# Fitting a helical minibinder to SdhE

The target site on SdhE, an FAD assembly factor from Methylophilaceae, posed a problem of mixed chemistry. Exposed leucines, a valine and a tryptophan lay among acidic and basic side chains, so a binder had to cover oily surface while accommodating the charges beside it.

Target sequence: MMADAQTANTPTIDTHDAELRRMEWRCRRGMLEMDLLFVDFVSRHLPSLSDTQISALDKLLDLPDNELWNLVSEGEDVSDLATAQVLTMLRSKQ

Starting binder, 63 residues: QDERELRRLIRDPEAARRLLDLARRRGYSVASIVRAMRALMKLFGDNVDEIAEMFYDYLARRQ

In silico complex, binder last:
Amino acid sequence: MMADAQTANTPTIDTHDAELRRMEWRCRRGMLEMDLLFVDFVSRHLPSLSDTQISALDKLLDLPDNELWNLVSEGEDVSDLATAQVLTMLRSKQ
Amino acid sequence: QDERELRRLIRDPEAARRLLDLARRRGYSVASIVRAMRALMKLFGDNVDEIAEMFYDYLARRQ
């Protein structure tokens, strides 16, 4: 670790980077089709998610792979706006 | 057998060969790639060339 992280960075920035890194690791599911979508999502969308979208992603990442894939691939209606937004981001391509 | 199926899905023989070579280097079975391609075709339609590019880009990234 750095000798003095508080002097080098603001605590808010370091906490945000650590949280994004943890979410990035959780986005590696071991299901290849899902991992392809998540790698693009992590690169293009994760750094700019709002707090409500991060909370929605956190809950989605707790789902089993087959349930998450069903939500992403089948377009099931979800009532939570932030969840719907994250799912749309996962379906998007460059 | 799985290799034959992948070559059937990816019409361009060079693109199929490139993907197979890269998959092998990264430790992915051809069966897993075929299964994942079919799943992505359900999501994005039969845009096989685009899906193959997604696989190539994914396998080329650092892990």

All structures and binding effects described here were computed, and none was measured.

The binder initially leaned on its third and fourth helices. Tyr28, Ala36, Met54, Phe55 and Tyr58 gathered around the target's Leu32 and Leu36, while Leu40, Leu43 and Phe44 met its Leu37. Each new design added mutations to the best binder so far, called the working design. All mutations were in the binder.

## Phenylalanine 44 to glutamine, tyrosine 58 to tryptophan

These mutations reduced predicted target engagement and were dropped. Phe44 had rested against the target's Leu37, Arg91 and Lys93, and Tyr58 against its Leu32, Asp35, Leu36 and Val39. The mutant could not be placed reliably, so either the lost ring or the enlarged one might have been responsible.

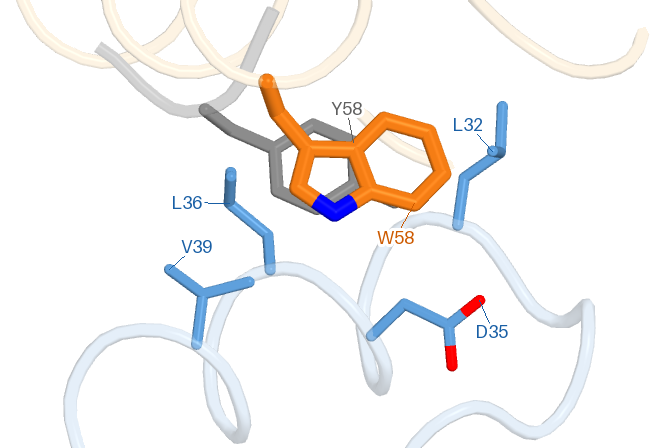
Tyrosine 58 to tryptophan beside target Leu32, Asp35, Leu36 and Val39, with the old side chain gray, the new one orange and target residues blue. The close-ups each come from a single predicted structure, whose polar contacts are dashed; only those that persist from model to model count as bonds in the text.

## Valine 30 to alanine, alanine 31 to glutamate

This mutant was expected to bind much as the working design did, and was not kept. Neither third-helix position held a lasting target contact before or after, although the binder's Leu43 newly reached target Val72.

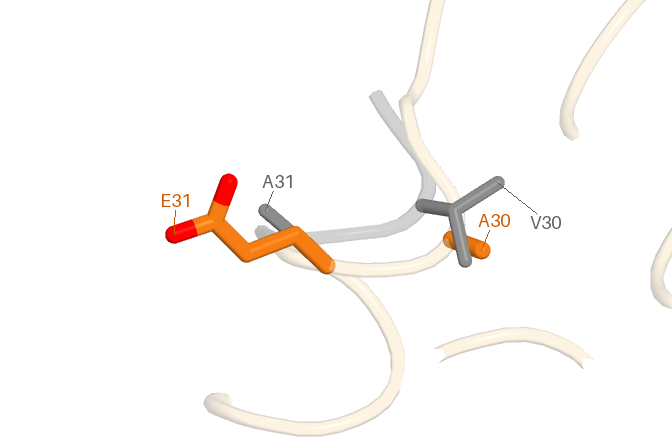
Valine 30 to alanine and alanine 31 to glutamate, with no target residue close enough to show.

## Serine 32 to glutamate, phenylalanine 55 to leucine

Predicted recognition improved, and this became the working design. Leu55 covered target Leu32 and Leu36 as phenylalanine had, showing that these contacts needed no aromatic ring. Binder position 32 still only grazed target Leu32, and Leu40 lost contact with target Leu37. Leucine may have fitted better, but neither mutation was tested alone.

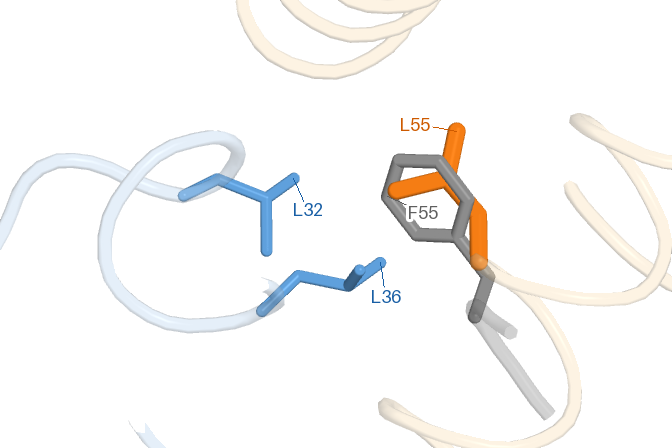
Phenylalanine 55 to leucine beside target Leu32 and Leu36.

## Isoleucine 33 to valine, valine 34 to leucine

Bearing these mutations, the binder was predicted to bind more strongly, and both were carried forward. Position 33 still just brushed target Leu32, and position 34 stayed off the interface. The contacts did not explain the gain, which might have come from packing within the binder.

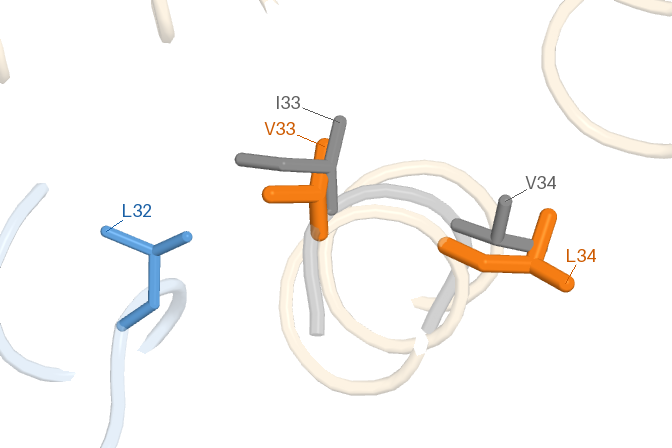
Isoleucine 33 to valine and valine 34 to leucine near target Leu32.

## Glutamate 32 to tyrosine, phenylalanine 44 to leucine

Here predicted binding deteriorated sharply, and the pair was discarded. Where glutamate had scarcely reached, Tyr32 lay against target Leu32 and hydrogen-bonded to its backbone. Leu44, however, lost phenylalanine's hold on target Leu37 and Lys93. That loss plausibly outweighed the new hydrogen bond.

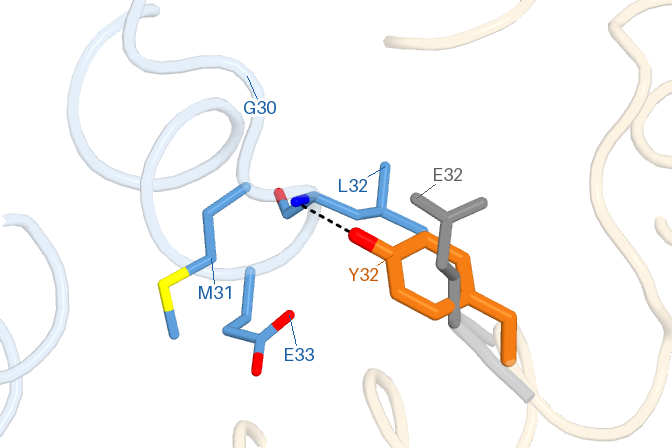
Glutamate 32 to tyrosine beside target Gly30, Met31, Leu32 and Glu33.

## Tyrosine 58 to phenylalanine, glutamine 63 to leucine

Modelled engagement was comparable to that of the working design, which stayed in place. Phe58 preserved tyrosine's contacts with target Leu32, Asp35, Leu36 and Val39, suggesting that the hydroxyl contributed little. Terminal position 63 remained away from the target.

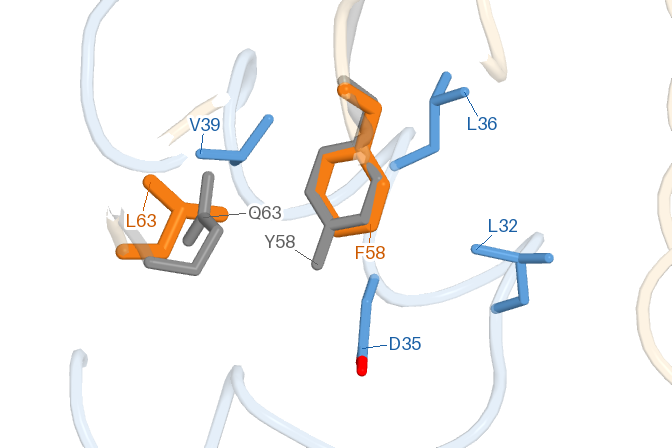
Tyrosine 58 to phenylalanine and glutamine 63 to leucine, with target Leu32, Asp35, Leu36 and Val39.

## Leucine 55 to isoleucine, leucine 59 to histidine

This mutant was expected to bind far less avidly and was set aside. Ile55 only skimmed target Leu32 and Leu36, where leucine had nestled. His59 traded a faint touch on target Leu32 for contact with Asp35, which Tyr58 lost. Isoleucine branches nearer the backbone, so its shape may have suited this spot poorly.

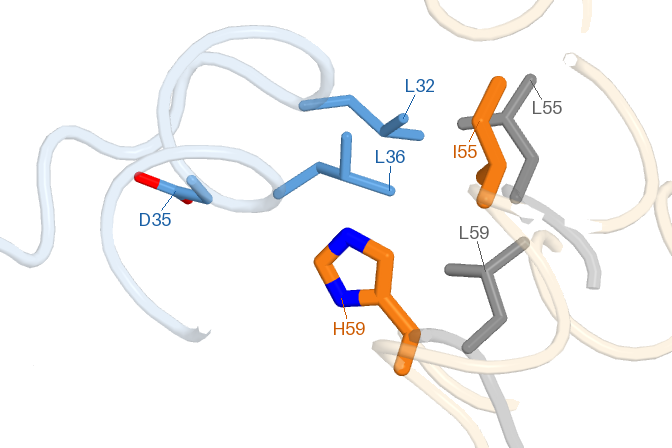
Leucine 55 to isoleucine and leucine 59 to histidine beside target Leu32, Asp35 and Leu36.

## Leucine 43 to methionine, phenylalanine 44 to arginine

Predicted recognition declined, so neither mutation was retained. Met43 kept target Leu37 and Ser73 and added Trp69. Arg44, however, left target Leu37 and brought a positive charge close to Lys93, while Leu55 slipped off target Leu36. Repulsion and lost packing probably outweighed a new salt bridge between binder Asp46 and target Lys93.

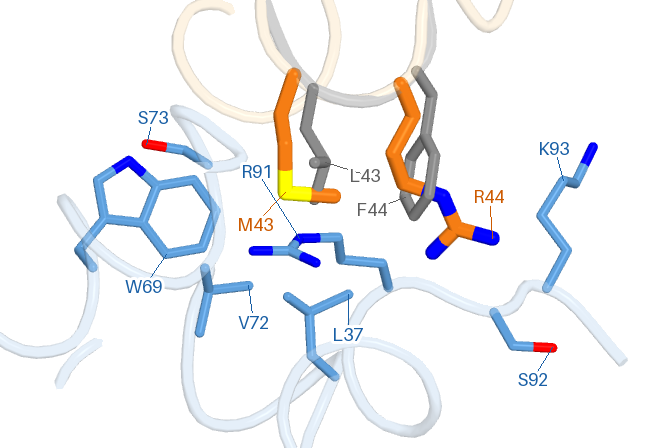
Leucine 43 to methionine and phenylalanine 44 to arginine amid target residues including Leu37, Trp69 and Lys93.

## Phenylalanine 44 to valine, arginine 61 to methionine

With these mutations the binder was predicted to bind less strongly, and they were dropped. Valine, apparently too short for target Leu37 and Lys93, merely brushed Gln94. Target Leu36 gained binder Leu40 but lost Leu55. Position 61 had no stable contact in either form.

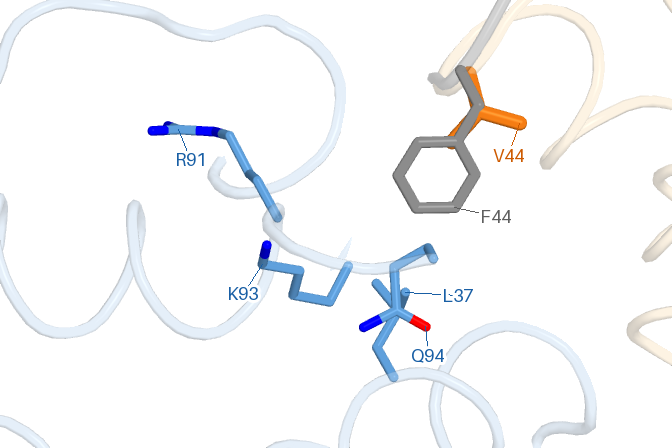
Phenylalanine 44 to valine near target Leu37, Arg91, Lys93 and Gln94.

## Lysine 42 to glycine, leucine 55 to proline

Computed binding fell steeply, leaving the working design unchanged. Gly42 gave up lysine's salt bridge to target Glu74, and Pro55 kept target Leu36 but lost Leu32. Both residues tend to destabilize helices, which could explain why Leu40 and Met54 also came away from target Glu33 and Leu36, respectively.

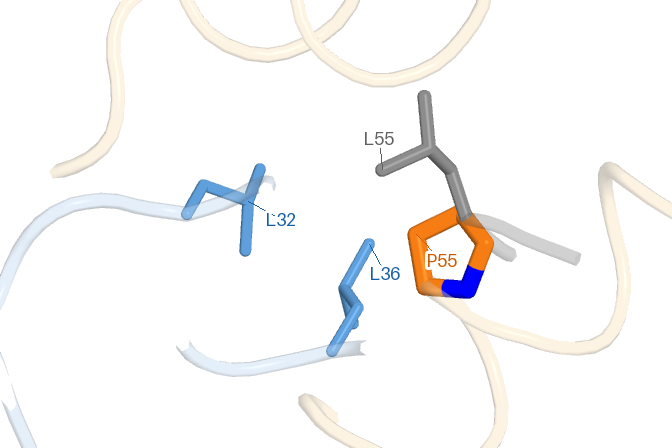
Leucine 55 to proline beside target Leu32 and Leu36.

## Glutamate 32 to leucine, phenylalanine 44 to methionine

Predicted engagement was greatly reduced, and the pair was rejected. Binder position 32 lost even its faint contact, while Met44 left target Leu37 and only grazed Lys93. A flexible hydrophobic chain seemed a poor substitute for a broad, flat ring.

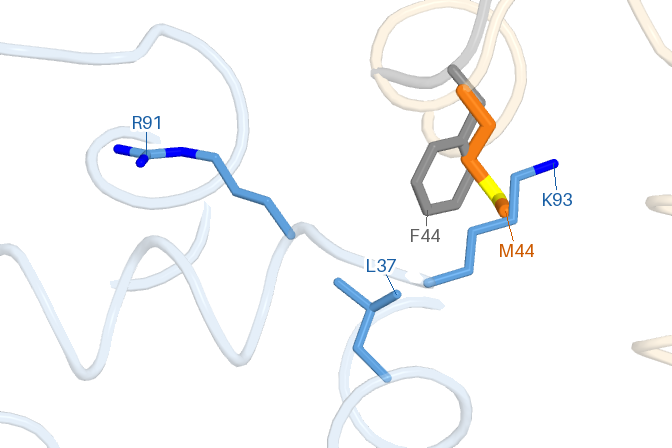
Phenylalanine 44 to methionine near target Leu37, Arg91 and Lys93.

## Alanine 39 to phenylalanine, phenylalanine 44 to methionine

This mutant was expected to bind much more weakly and was not kept. Phe39 added target Met31 to alanine's partners, Glu33 and Trp69, but Met44 made only glancing contact with target Leu37 and Lys93. Because the previous design shared Met44, the decline could not be pinned on bulk at position 39.

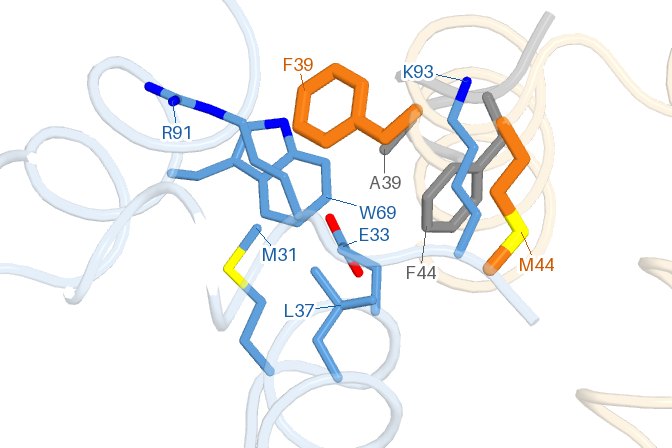
Alanine 39 to phenylalanine and phenylalanine 44 to methionine, with target Met31, Glu33, Leu37, Trp69, Arg91 and Lys93.

## Alanine 39 to glycine, glutamate 53 to arginine

Predicted recognition improved, making this the new working design. Gly39 gave up target Glu33 and only brushed Trp69, while position 53 remained out of contact. Elsewhere, binder Arg61 reached target Val39. Removing a methyl group may have let the helices settle differently, or the charge reversal may have suited the acidic site.

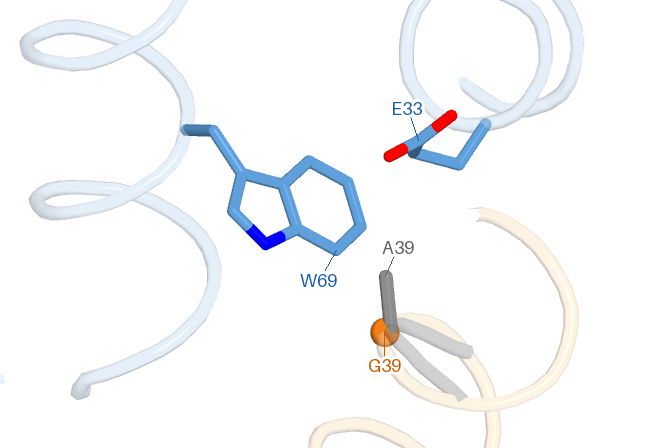
Alanine 39 to glycine beside target Glu33 and Trp69.

## Glycine 39 to alanine, arginine 62 to phenylalanine

Carrying these mutations, the binder was predicted to hold less tightly, so both were discarded. Ala39 regained target Glu33 and Trp69, and Phe62 newly grazed target Arg28, but binder Leu59 and Arg61 lost target Leu32 and Val39, respectively. This fitted a preference for glycine, although Phe62 could also have been responsible.

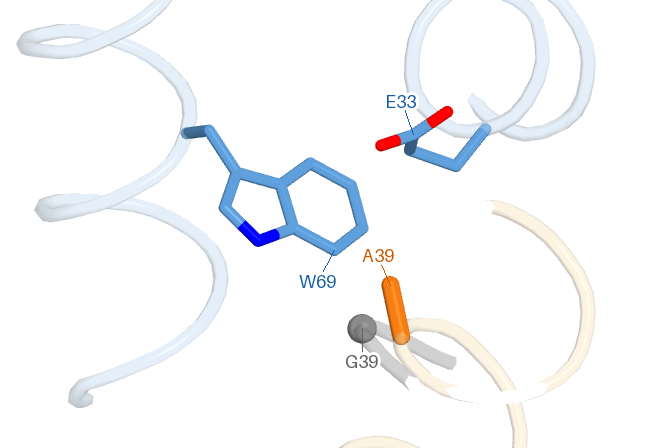
Glycine 39 to alanine beside target Glu33 and Trp69.

## Glutamine 1 to proline, valine 30 to alanine

Predicted binding held steady, and the working design stood. Neither position engaged the target before or after, which probably explained the tolerance.

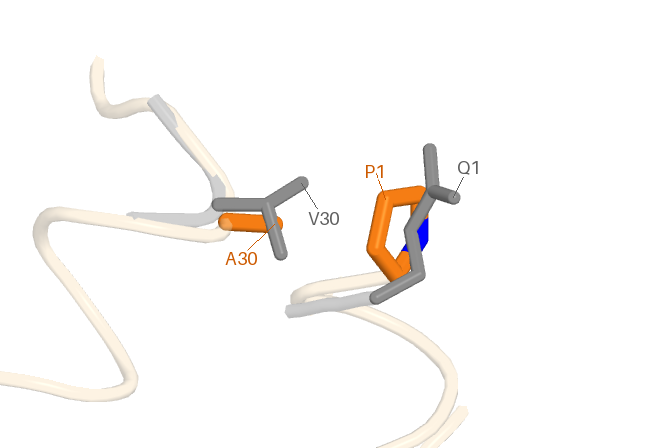
Glutamine 1 to proline and valine 30 to alanine, with no target residue near enough to draw.

## Glutamate 14 to alanine, tyrosine 58 to phenylalanine

Modelled engagement was about the same, and the mutations were not adopted. Position 14, in the second helix, lay off the interface. Phe58 again reproduced tyrosine's contacts, though Arg61 lost target Val39.

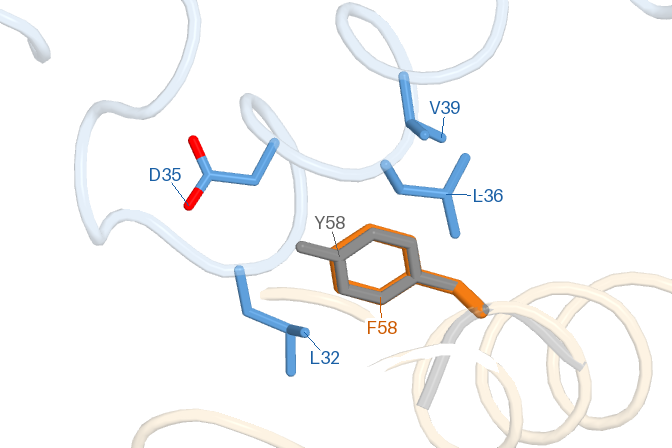
Tyrosine 58 to phenylalanine beside target Leu32, Asp35, Leu36 and Val39.

## Alanine 36 to methionine, phenylalanine 44 to aspartate

This mutant was expected to bind far less well and was rejected. Ala36 had sat against target Leu32 and Glu33, and Phe44 against Leu37 and Lys93, but now no dependable bound arrangement emerged. Methionine may have crowded the interface, and aspartate offered little to a leucine.

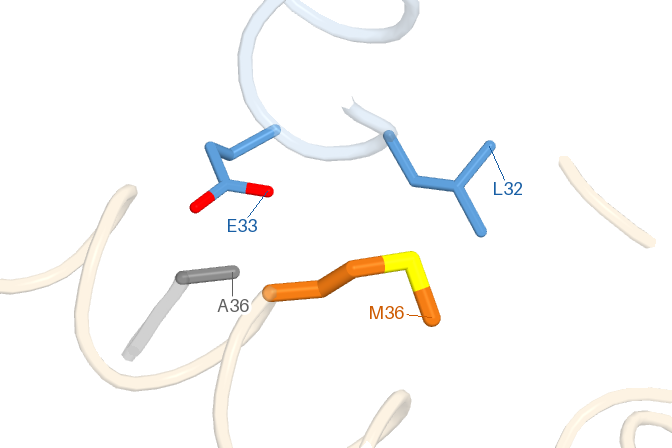
Alanine 36 to methionine beside target Leu32 and Glu33.

## The resulting binder

The best design had a confidently modelled interface and was predicted to bind far better than the start. It carried Glu32, Val33, Leu34, Gly39, Arg53 and Leu55.

Final sequence: QDERELRRLIRDPEAARRLLDLARRRGYSVAEVLRAMRGLMKLFGDNVDEIARMLYDYLARRQ

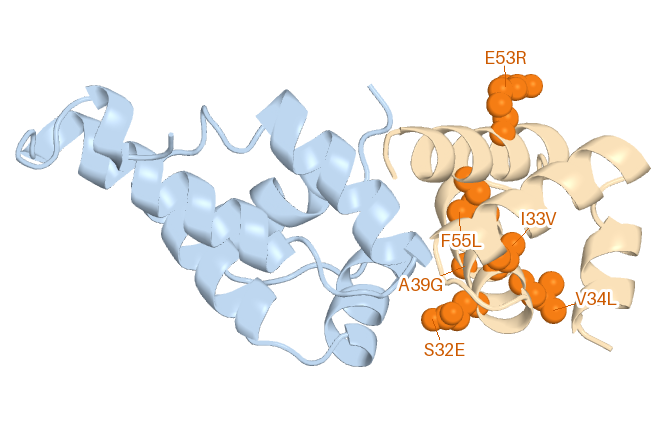
The final complex, with the target pale blue, the binder pale orange and the mutated side chains as orange spheres.

## What this target wanted

The predictions favored hydrophobic cover for target Leu32 and Leu36, supplied by binder Tyr28, a small Ala36, Met54, Leu55, Leu59 and a tyrosine or phenylalanine at 58. Around target Leu37, they favored Leu43 and especially Phe44. Every design replacing that ring fared worse, though each carried a second mutation.

Complementary charges bordered this core: binder Arg35, Lys42, Glu50 and Arg61 formed salt bridges with target Glu33, Glu74, Lys93 and Asp40, respectively. Near target Trp69, glycine at binder position 39 appeared preferable despite making less contact.

With the caution that mutations came in pairs, the predictions argued against losing Phe44, placing positive charge beside target Lys93, putting isoleucine or proline at 55, and enlarging position 36 or 58.